User: A leucine on a loop beside several strands marks this site on a bacterial secretion system C-terminal sorting domain-containing protein.

Target: MPDQFSLHPVWPNPFNASATVTVDLPEASDLSVTVFGLDGREVAVLTQGYRPAGSHNLHFNGEGLATGVYFVQATTGDNQTIVRKVTLLK

Starting 92-residue minibinder: DKIEEFFDDLYDEFDDDLKEIFAELRKQMGVSSRSVRVQKRLFKAYLLDIYEELAEKYGKDPDDPEVIKAAKKVLRREIREFKRDIKRLAKQ

The predicted pose of the binder on its target:
């Protein structure tokens, strides 16, 4: 069981087609994981809703997105936020 | 607090660069004011996460001069990379 909220480095980085986004929740919480382009526009929602404590592996599908830099934001129900940077390289 | 002061100083150092970046988003790329505000918030959160990870890696107080020195070096590099990435995206 994780002892703190964390967002793991996105893997692989850079990624070609898809990447894994892993969030550790020390306790059950609402969890939002959203991907933004370098320009701040939302490009994907990987999860939104209530999740139990534990490690959660989420899939980021890069098909249809341009090569470039993206930001992954994970936010919990009590508004803790972590942001990771990842590069899509086709 | 000391982390807030650190970021105020860092952003003052890069004030012209940051203004140029966000003007590029609005003018050259036509990004909405809302999206620019989102990007400002995202980038600052990203930098803060790096700072906190550095302090943990060093096993020291975030106010320790060694942590501050390392954070300045890393975060300055991140801001310069961000500017280059935005300019590259604007040319596409």
């Amino acid at each position: 069981m994780p002892d703190q909220f964390s967002l793991h480095p996105v893997w692989p980085n850079p990624f070609n087609a898809s990447a894994t986004v892993t969030v550790d929740l020390p306790e059950a919480s609402d969890l939002s994981v959203t991907v933004f382009g370098l320009d701040g526009r939302e490009v994907a929602v990987l999860t939104q809703g209530y999740r139990p404590a534990g490690s959660h592996n989420l899939h980021f599908n890069g098909e249809g997105l341009a090569t470039g830099v993206y930001f992954v934001q994970a936010t919990t129900g009590d508004n803790q936020t972590i942001v990771r940077k990842v590069t899509l390289l086709k | 607090d000391k982390i807030e002061e650190f970021f105020d100083d860092l952003y003052d150092e890069f004030d012209d660069d940051l203004k140029e970046i966000f003007a590029e988003l609005r003018k050259q790329m036509g990004v909405s004011s809302r999206s620019v505000r989102v990007q400002k918030r995202l980038f600052k959160a990203y930098l803060l996460d790096i700072y906190e990870e550095l302090a943990e890696k060093y096993g020291k107080d975030p106010d320790d001069p060694e942590v501050i020195k390392a954070a300045k070096k890393v975060l300055r590099r991140e801001i310069r990379e961000f500017k280059r990435d935005i300019k590259r995206l604007a040319k596409q």

How do they meet?

Reply: Binder helix 2 crosses target Phe36, Phe71 and Val83. Helix 3 meets target Leu38, that loop leucine, and helix 1 reaches target Asp39. All structures and outcomes here are computed, not measured.

User: In the binder, Ser35 grazes target Asp39, Gly40 and Arg41, Tyr46 rests on target Phe71, Val83 and Lys85, and Leu89 meets target Leu38. How would you classify the effect of S35T+Y46P+L89M?

Reply: Predicted binding is greatly decreased, with no reliable pose. Proline may disrupt helix 2, though no substitution is isolated.

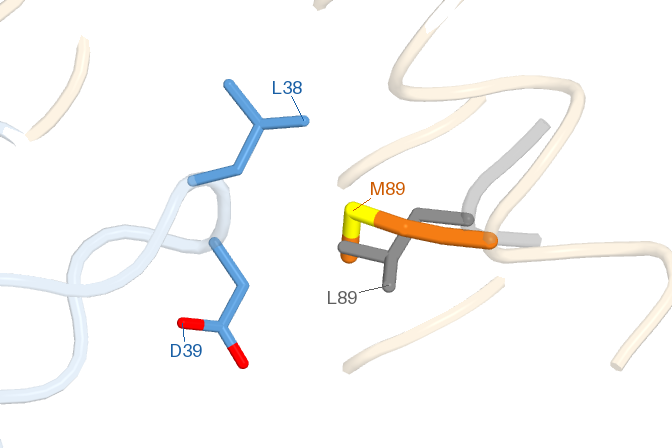
L89M overlaid on the earlier pose, with the old side chain gray, the new orange, and target Leu38 and Asp39 blue. Here and below, any dashes link polar atoms that lie close in one sampled model; a bond that most other predictions lack is treated as absent in the text.

User: Binder Leu25 touches target Asp39. Binder Gln39 and Asp49 hydrogen-bond to the target backbone at Leu38 and Val83, respectively. My budget covers only improvements. Does L25S+Q39D+D49G qualify?

Reply: It doesn't; predicted binding falls. The binder shifts, its new aspartate meeting target Leu38 through Gly40. Its positions 25 and 49 disengage, which may contribute.

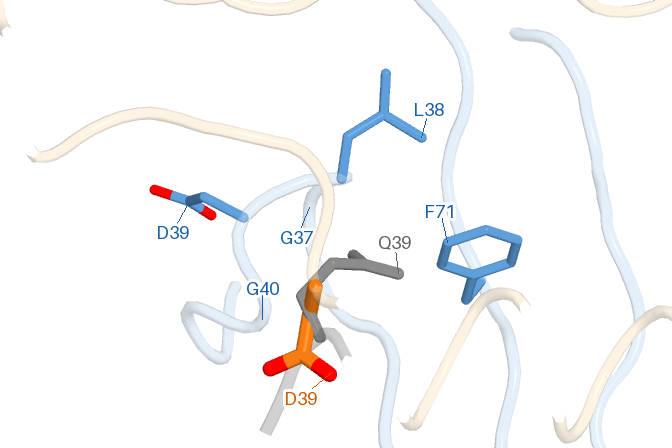
Q39D with target Gly37, Leu38, Asp39, Gly40 and Phe71.

User: Binder Lys19, in helix 1, makes no lasting contact. How does K19R compare with the working design?

Reply: It matches closely in predicted affinity, probably because arginine also stays off the interface.

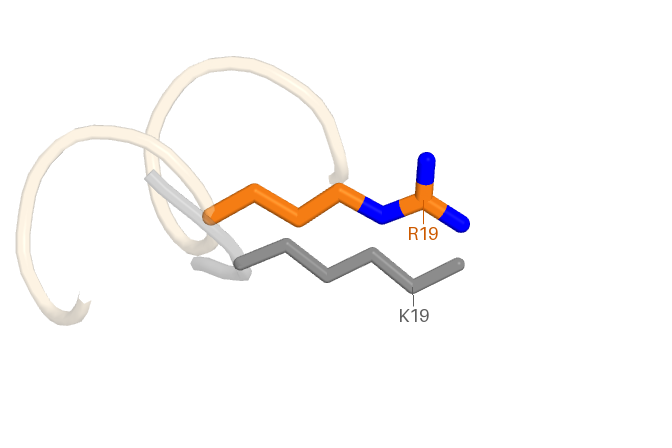
K19R, with no target residue nearby.

User: Binder Val31, in a loop, brushes target Asp39 and Arg41. Tag V31I: better, worse or tie.

Reply: Worse, by a large predicted margin. Isoleucine settles against target Asp39, and the contacts don't explain the loss.

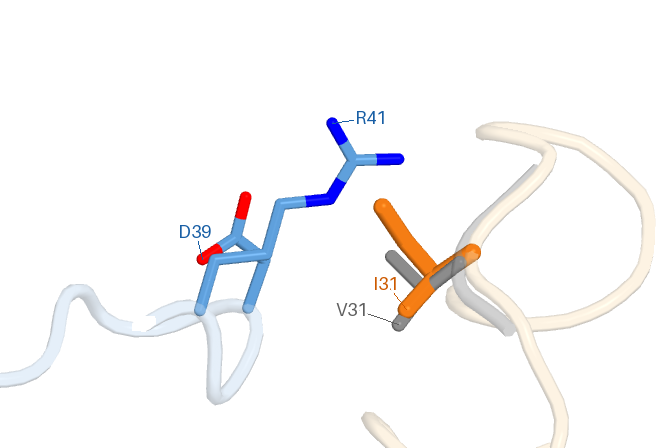
V31I with target Asp39 and Arg41.

User: Binder Ser35 skims the target loop, Tyr46 covers target Phe71, Val83 and Lys85, and Asp85 grazes target Leu38 and Val69. Is S35T+Y46R+D85I worth synthesizing?

Reply: No, it is predicted to bind far worse, without a dependable pose. Losing the aromatic ring is a plausible cause, but both rounds replacing binder Tyr46 also include S35T.

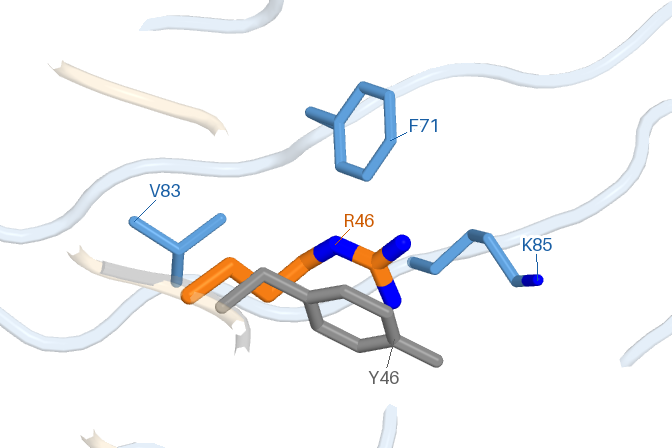
Y46R overlaid on the earlier pose, with target Phe71, Val83 and Lys85.

User: Binder Leu25 lies against target Asp39. Classify the effect of L25K.

Reply: Modelled binding is sharply decreased. Lysine finds no stable partner despite the aspartate's opposite charge, suggesting that leucine's nonpolar bulk matters here.

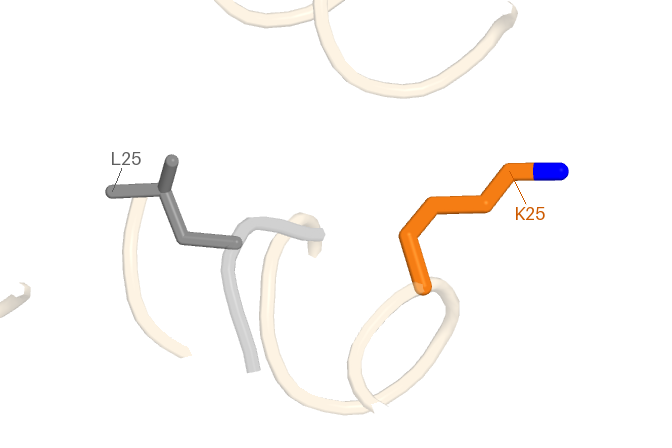
L25K, with the old binder overlaid on the new pose and no target residue nearby.

User: Binder Met29, in helix 1, only brushes target Asp39 and Arg41. Does M29L qualify for my budget?

Reply: It qualifies; predicted binding rises, and M29L enters the working design. The leucine and binder Val31 both pack against target Asp39, while binder Gln39 gains a hydrogen bond to the backbone of target Gly37. The branched side chain may seat this region better.

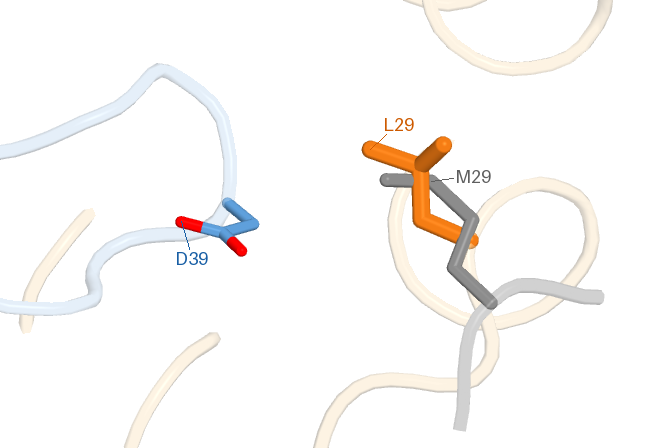
M29L with target Asp39.

User: Binder Asp49 contacts target Ile82 and Val83, Phe82 covers target Leu38 and Phe71, and Asp85 meets target Val69. How does D49V+F82N+D85Y compare?

Reply: It falls short of the working design in predicted affinity. Valine makes little contact, asparagine hydrogen-bonds to target Lys85, and tyrosine reaches target Leu38, Gly68 and Val69. These gains may not repay the lost phenylalanine packing.

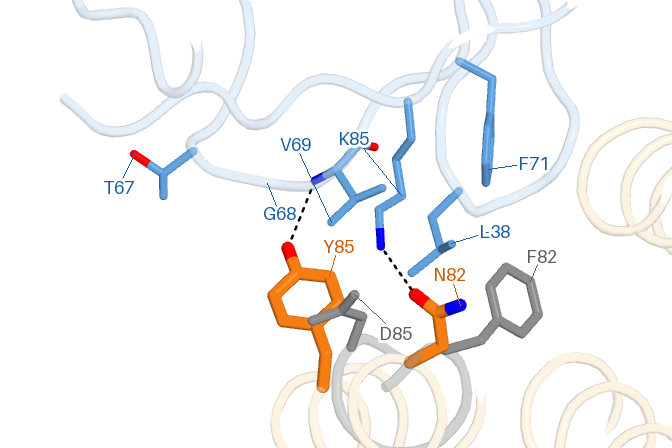
D85Y+F82N with target Leu38, Gly68, Val69, Phe71 and Lys85.

User: Binder Phe43 touches target Phe71, while binder Leu89 and, faintly, Ile86 touch target Leu38. Which tag fits F43Y+I86M+L89I?

Reply: Worse, with a large predicted loss. The pose moves, taking the new isoleucine to target Thr67, Gly68, Thr87 and Leu89, while tyrosine and methionine hardly engage. Binder Val38 leaves target Phe36 and Gly40, suggesting a poorer overall fit.

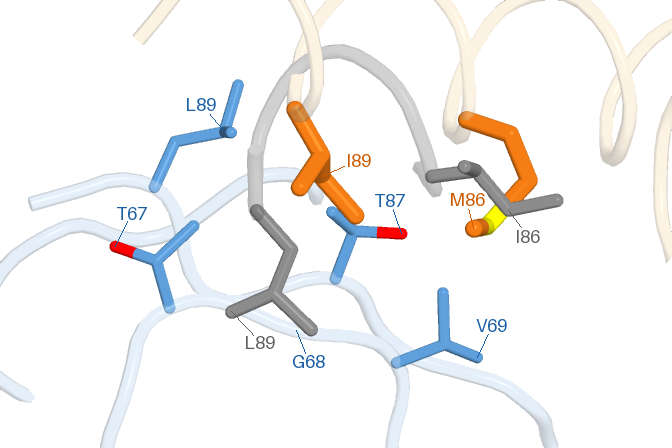
L89I+I86M, with the old binder overlaid on the new pose, beside target Thr67, Gly68, Val69, Thr87 and Leu89.

User: Binder Asp49 touches target Ile82 and bonds to the backbone of target Val83. Binder Glu53 pairs with target Arg84, and binder Leu89 meets target Leu38. Is D49A+E53D+L89A worth making?

Reply: Yes, likely worth it: predicted binding improves, and all three join the working design. Aspartate keeps the salt bridge, both alanines make only glancing contact, and binder Leu29 gains target Leu38. Shorter side chains may let the helices settle, though no single substitution can be credited.

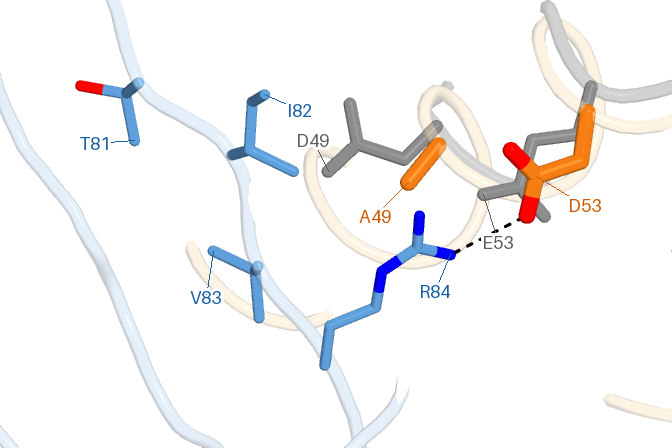
D49A+E53D with target Thr81, Ile82, Val83 and Arg84.

User: Binder Asp61, in a loop, has no regular target partner. Classify D61E.

Reply: Predicted binding is unchanged, presumably because glutamate keeps the charge and also stays clear.

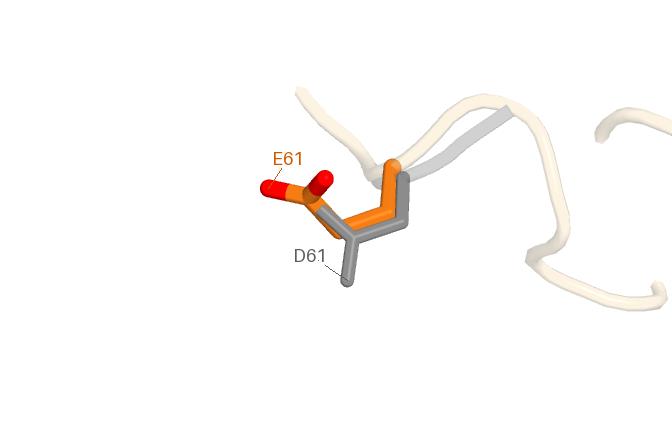
D61E, with no target residue nearby.

User: Binder Val38 sits against target Phe36 and Gly40. Does V38T make my budget?

Reply: It doesn't; predicted binding is flat. Threonine keeps both contacts, probably because it shares valine's shape. Binder Arg41 also gains a hydrogen bond to target Gln73, without evident benefit.

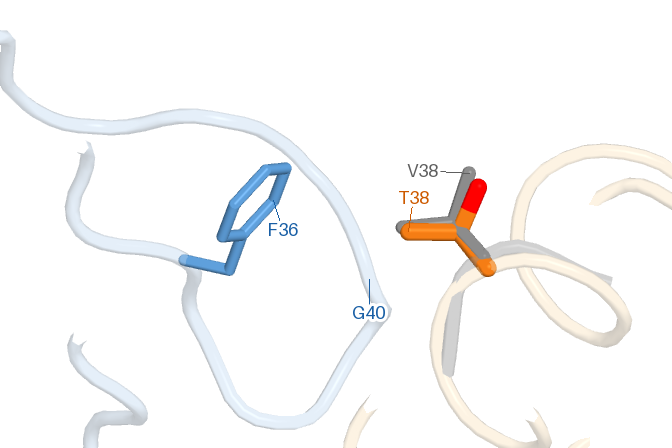
V38T with target Phe36 and Gly40.

User: Binder Ile3 is off the interface, Val31 meets target Asp39, and Val38 meets target Phe36 and Gly40. How does I3L+V31I+V38T compare?

Reply: Its computed affinity closely matches the working design's. Contacts at all three positions stay the same, consistent with modest changes in shape.

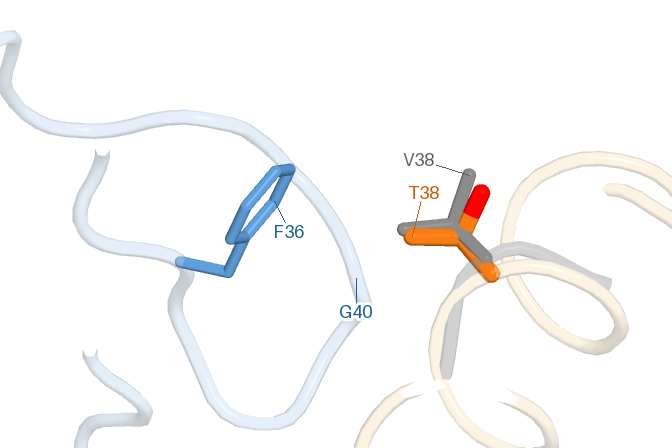
V38T beside target Phe36 and Gly40.

User: With binder Val31 now resting on target Asp39, tag V31I alone.

Reply: A predicted tie. Isoleucine keeps that contact, and binder Asp85 gains a salt bridge to target Lys85. The earlier penalty apparently depends on the surrounding sequence.

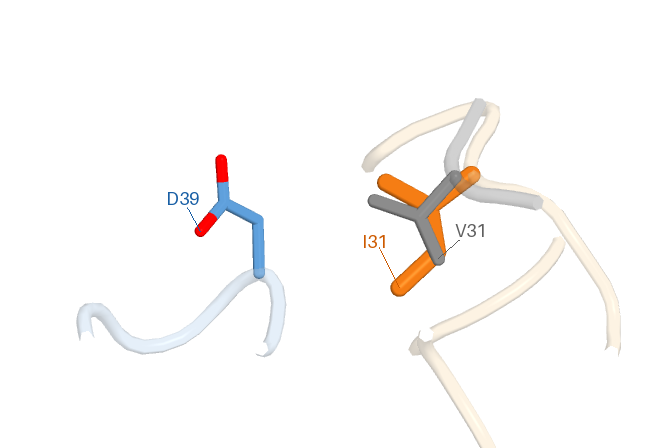
V31I with target Asp39.

User: Binder Val38 touches target Phe36 and Gly40, and binder Glu52 has no steady partner. Binder Gln39 bonds to the target backbone at Gly37 and Leu38 and touches target Phe71. Is V38T+Q39V+E52K worth synthesizing?

Reply: Probably not; modelled binding looks unchanged. Threonine keeps its contacts, lysine stays free, and valine loses the hydrogen bonds. A new bond from binder Ser35 to the backbone of target Asp39 may help compensate.

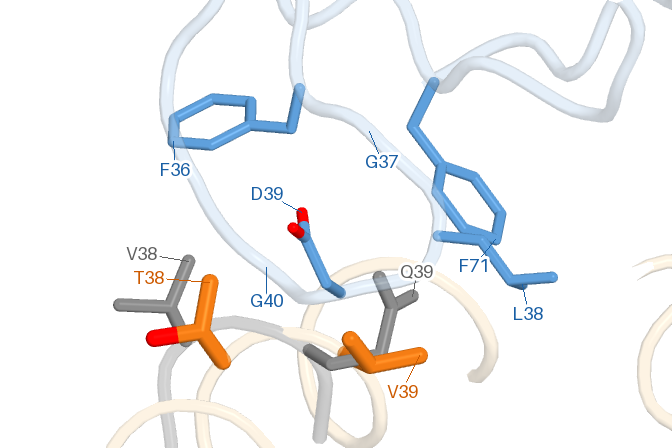
Q39V+V38T with target Phe36 through Gly40, and Phe71.

User: Binder Leu29 and, lightly, Ile86 touch target Leu38, while binder Ala45 meets target Val83. Classify L29M+A45S+I86L.

Reply: Predicted binding is greatly decreased. Methionine meets target Asp39 instead, serine keeps target Val83, and the new leucine engages target Leu38. Binder Gln39 loses its bond to target Gly37, so undoing M29L may contribute.

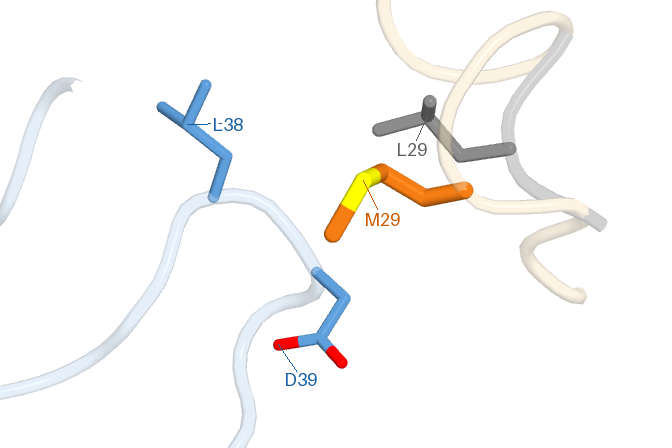
L29M with target Leu38 and Asp39.

User: Binder Asp15 lacks a target partner, Ala49 skims target Ile82 through Arg84, and Asp53 pairs with target Arg84. Does D15G+A49N+D53E qualify as an improvement?

Reply: It doesn't; expected binding is flat. Glycine stays clear, asparagine reaches target Ile82, and glutamate keeps the salt bridge, suggesting that either acid serves.

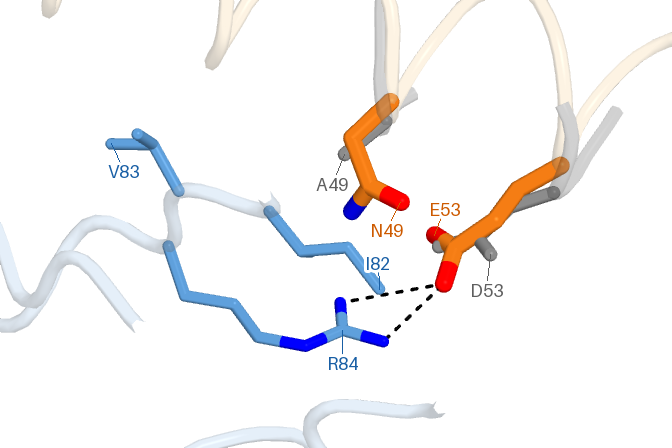
A49N+D53E with target Ile82, Val83 and Arg84.

User: Which design comes out best, and what does this target want?

Reply: The best predicted binder carries M29L+D49A+E53D+L89A: DKIEEFFDDLYDEFDDDLKEIFAELRKQLGVSSRSVRVQKRLFKAYLLAIYEDLAEKYGKDPDDPEVIKAAKKVLRREIREFKRDIKRAAKQ

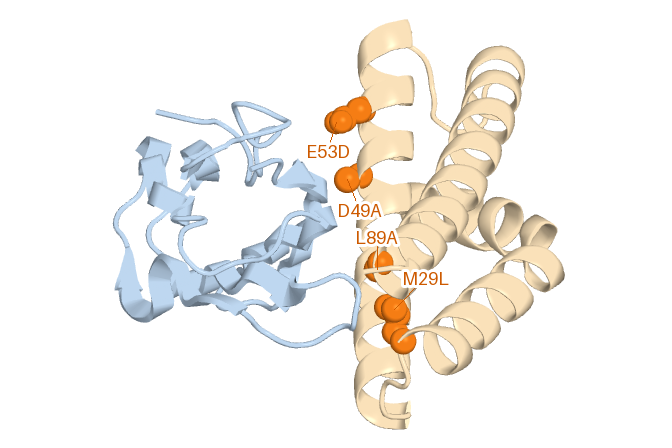
The final complex, with the target pale blue, the binder pale orange and side chains that differ from the start as orange spheres.

The predictions favor nonpolar cover for target Leu38, supplied by binder Leu25, Leu29 and Phe82. Along the strands, they favor keeping binder Leu42, Phe43, Ala45 and Tyr46 over target Phe36, Phe71 and Val83, though this rests on contacts and combined substitutions. Acids at binder positions 53 and 78 complement target Arg84 and Lys85.

In the binder, alanine suffices at 49 and 89, and position 38 accepts valine or threonine. Binder Gln39 bonds to the target backbone but is replaceable in at least one combination.

The predictions disfavor lysine at binder position 25, along with combinations that replace its interface aromatics or restore Met29. Conservative surface substitutions away from the target bring no predicted gain.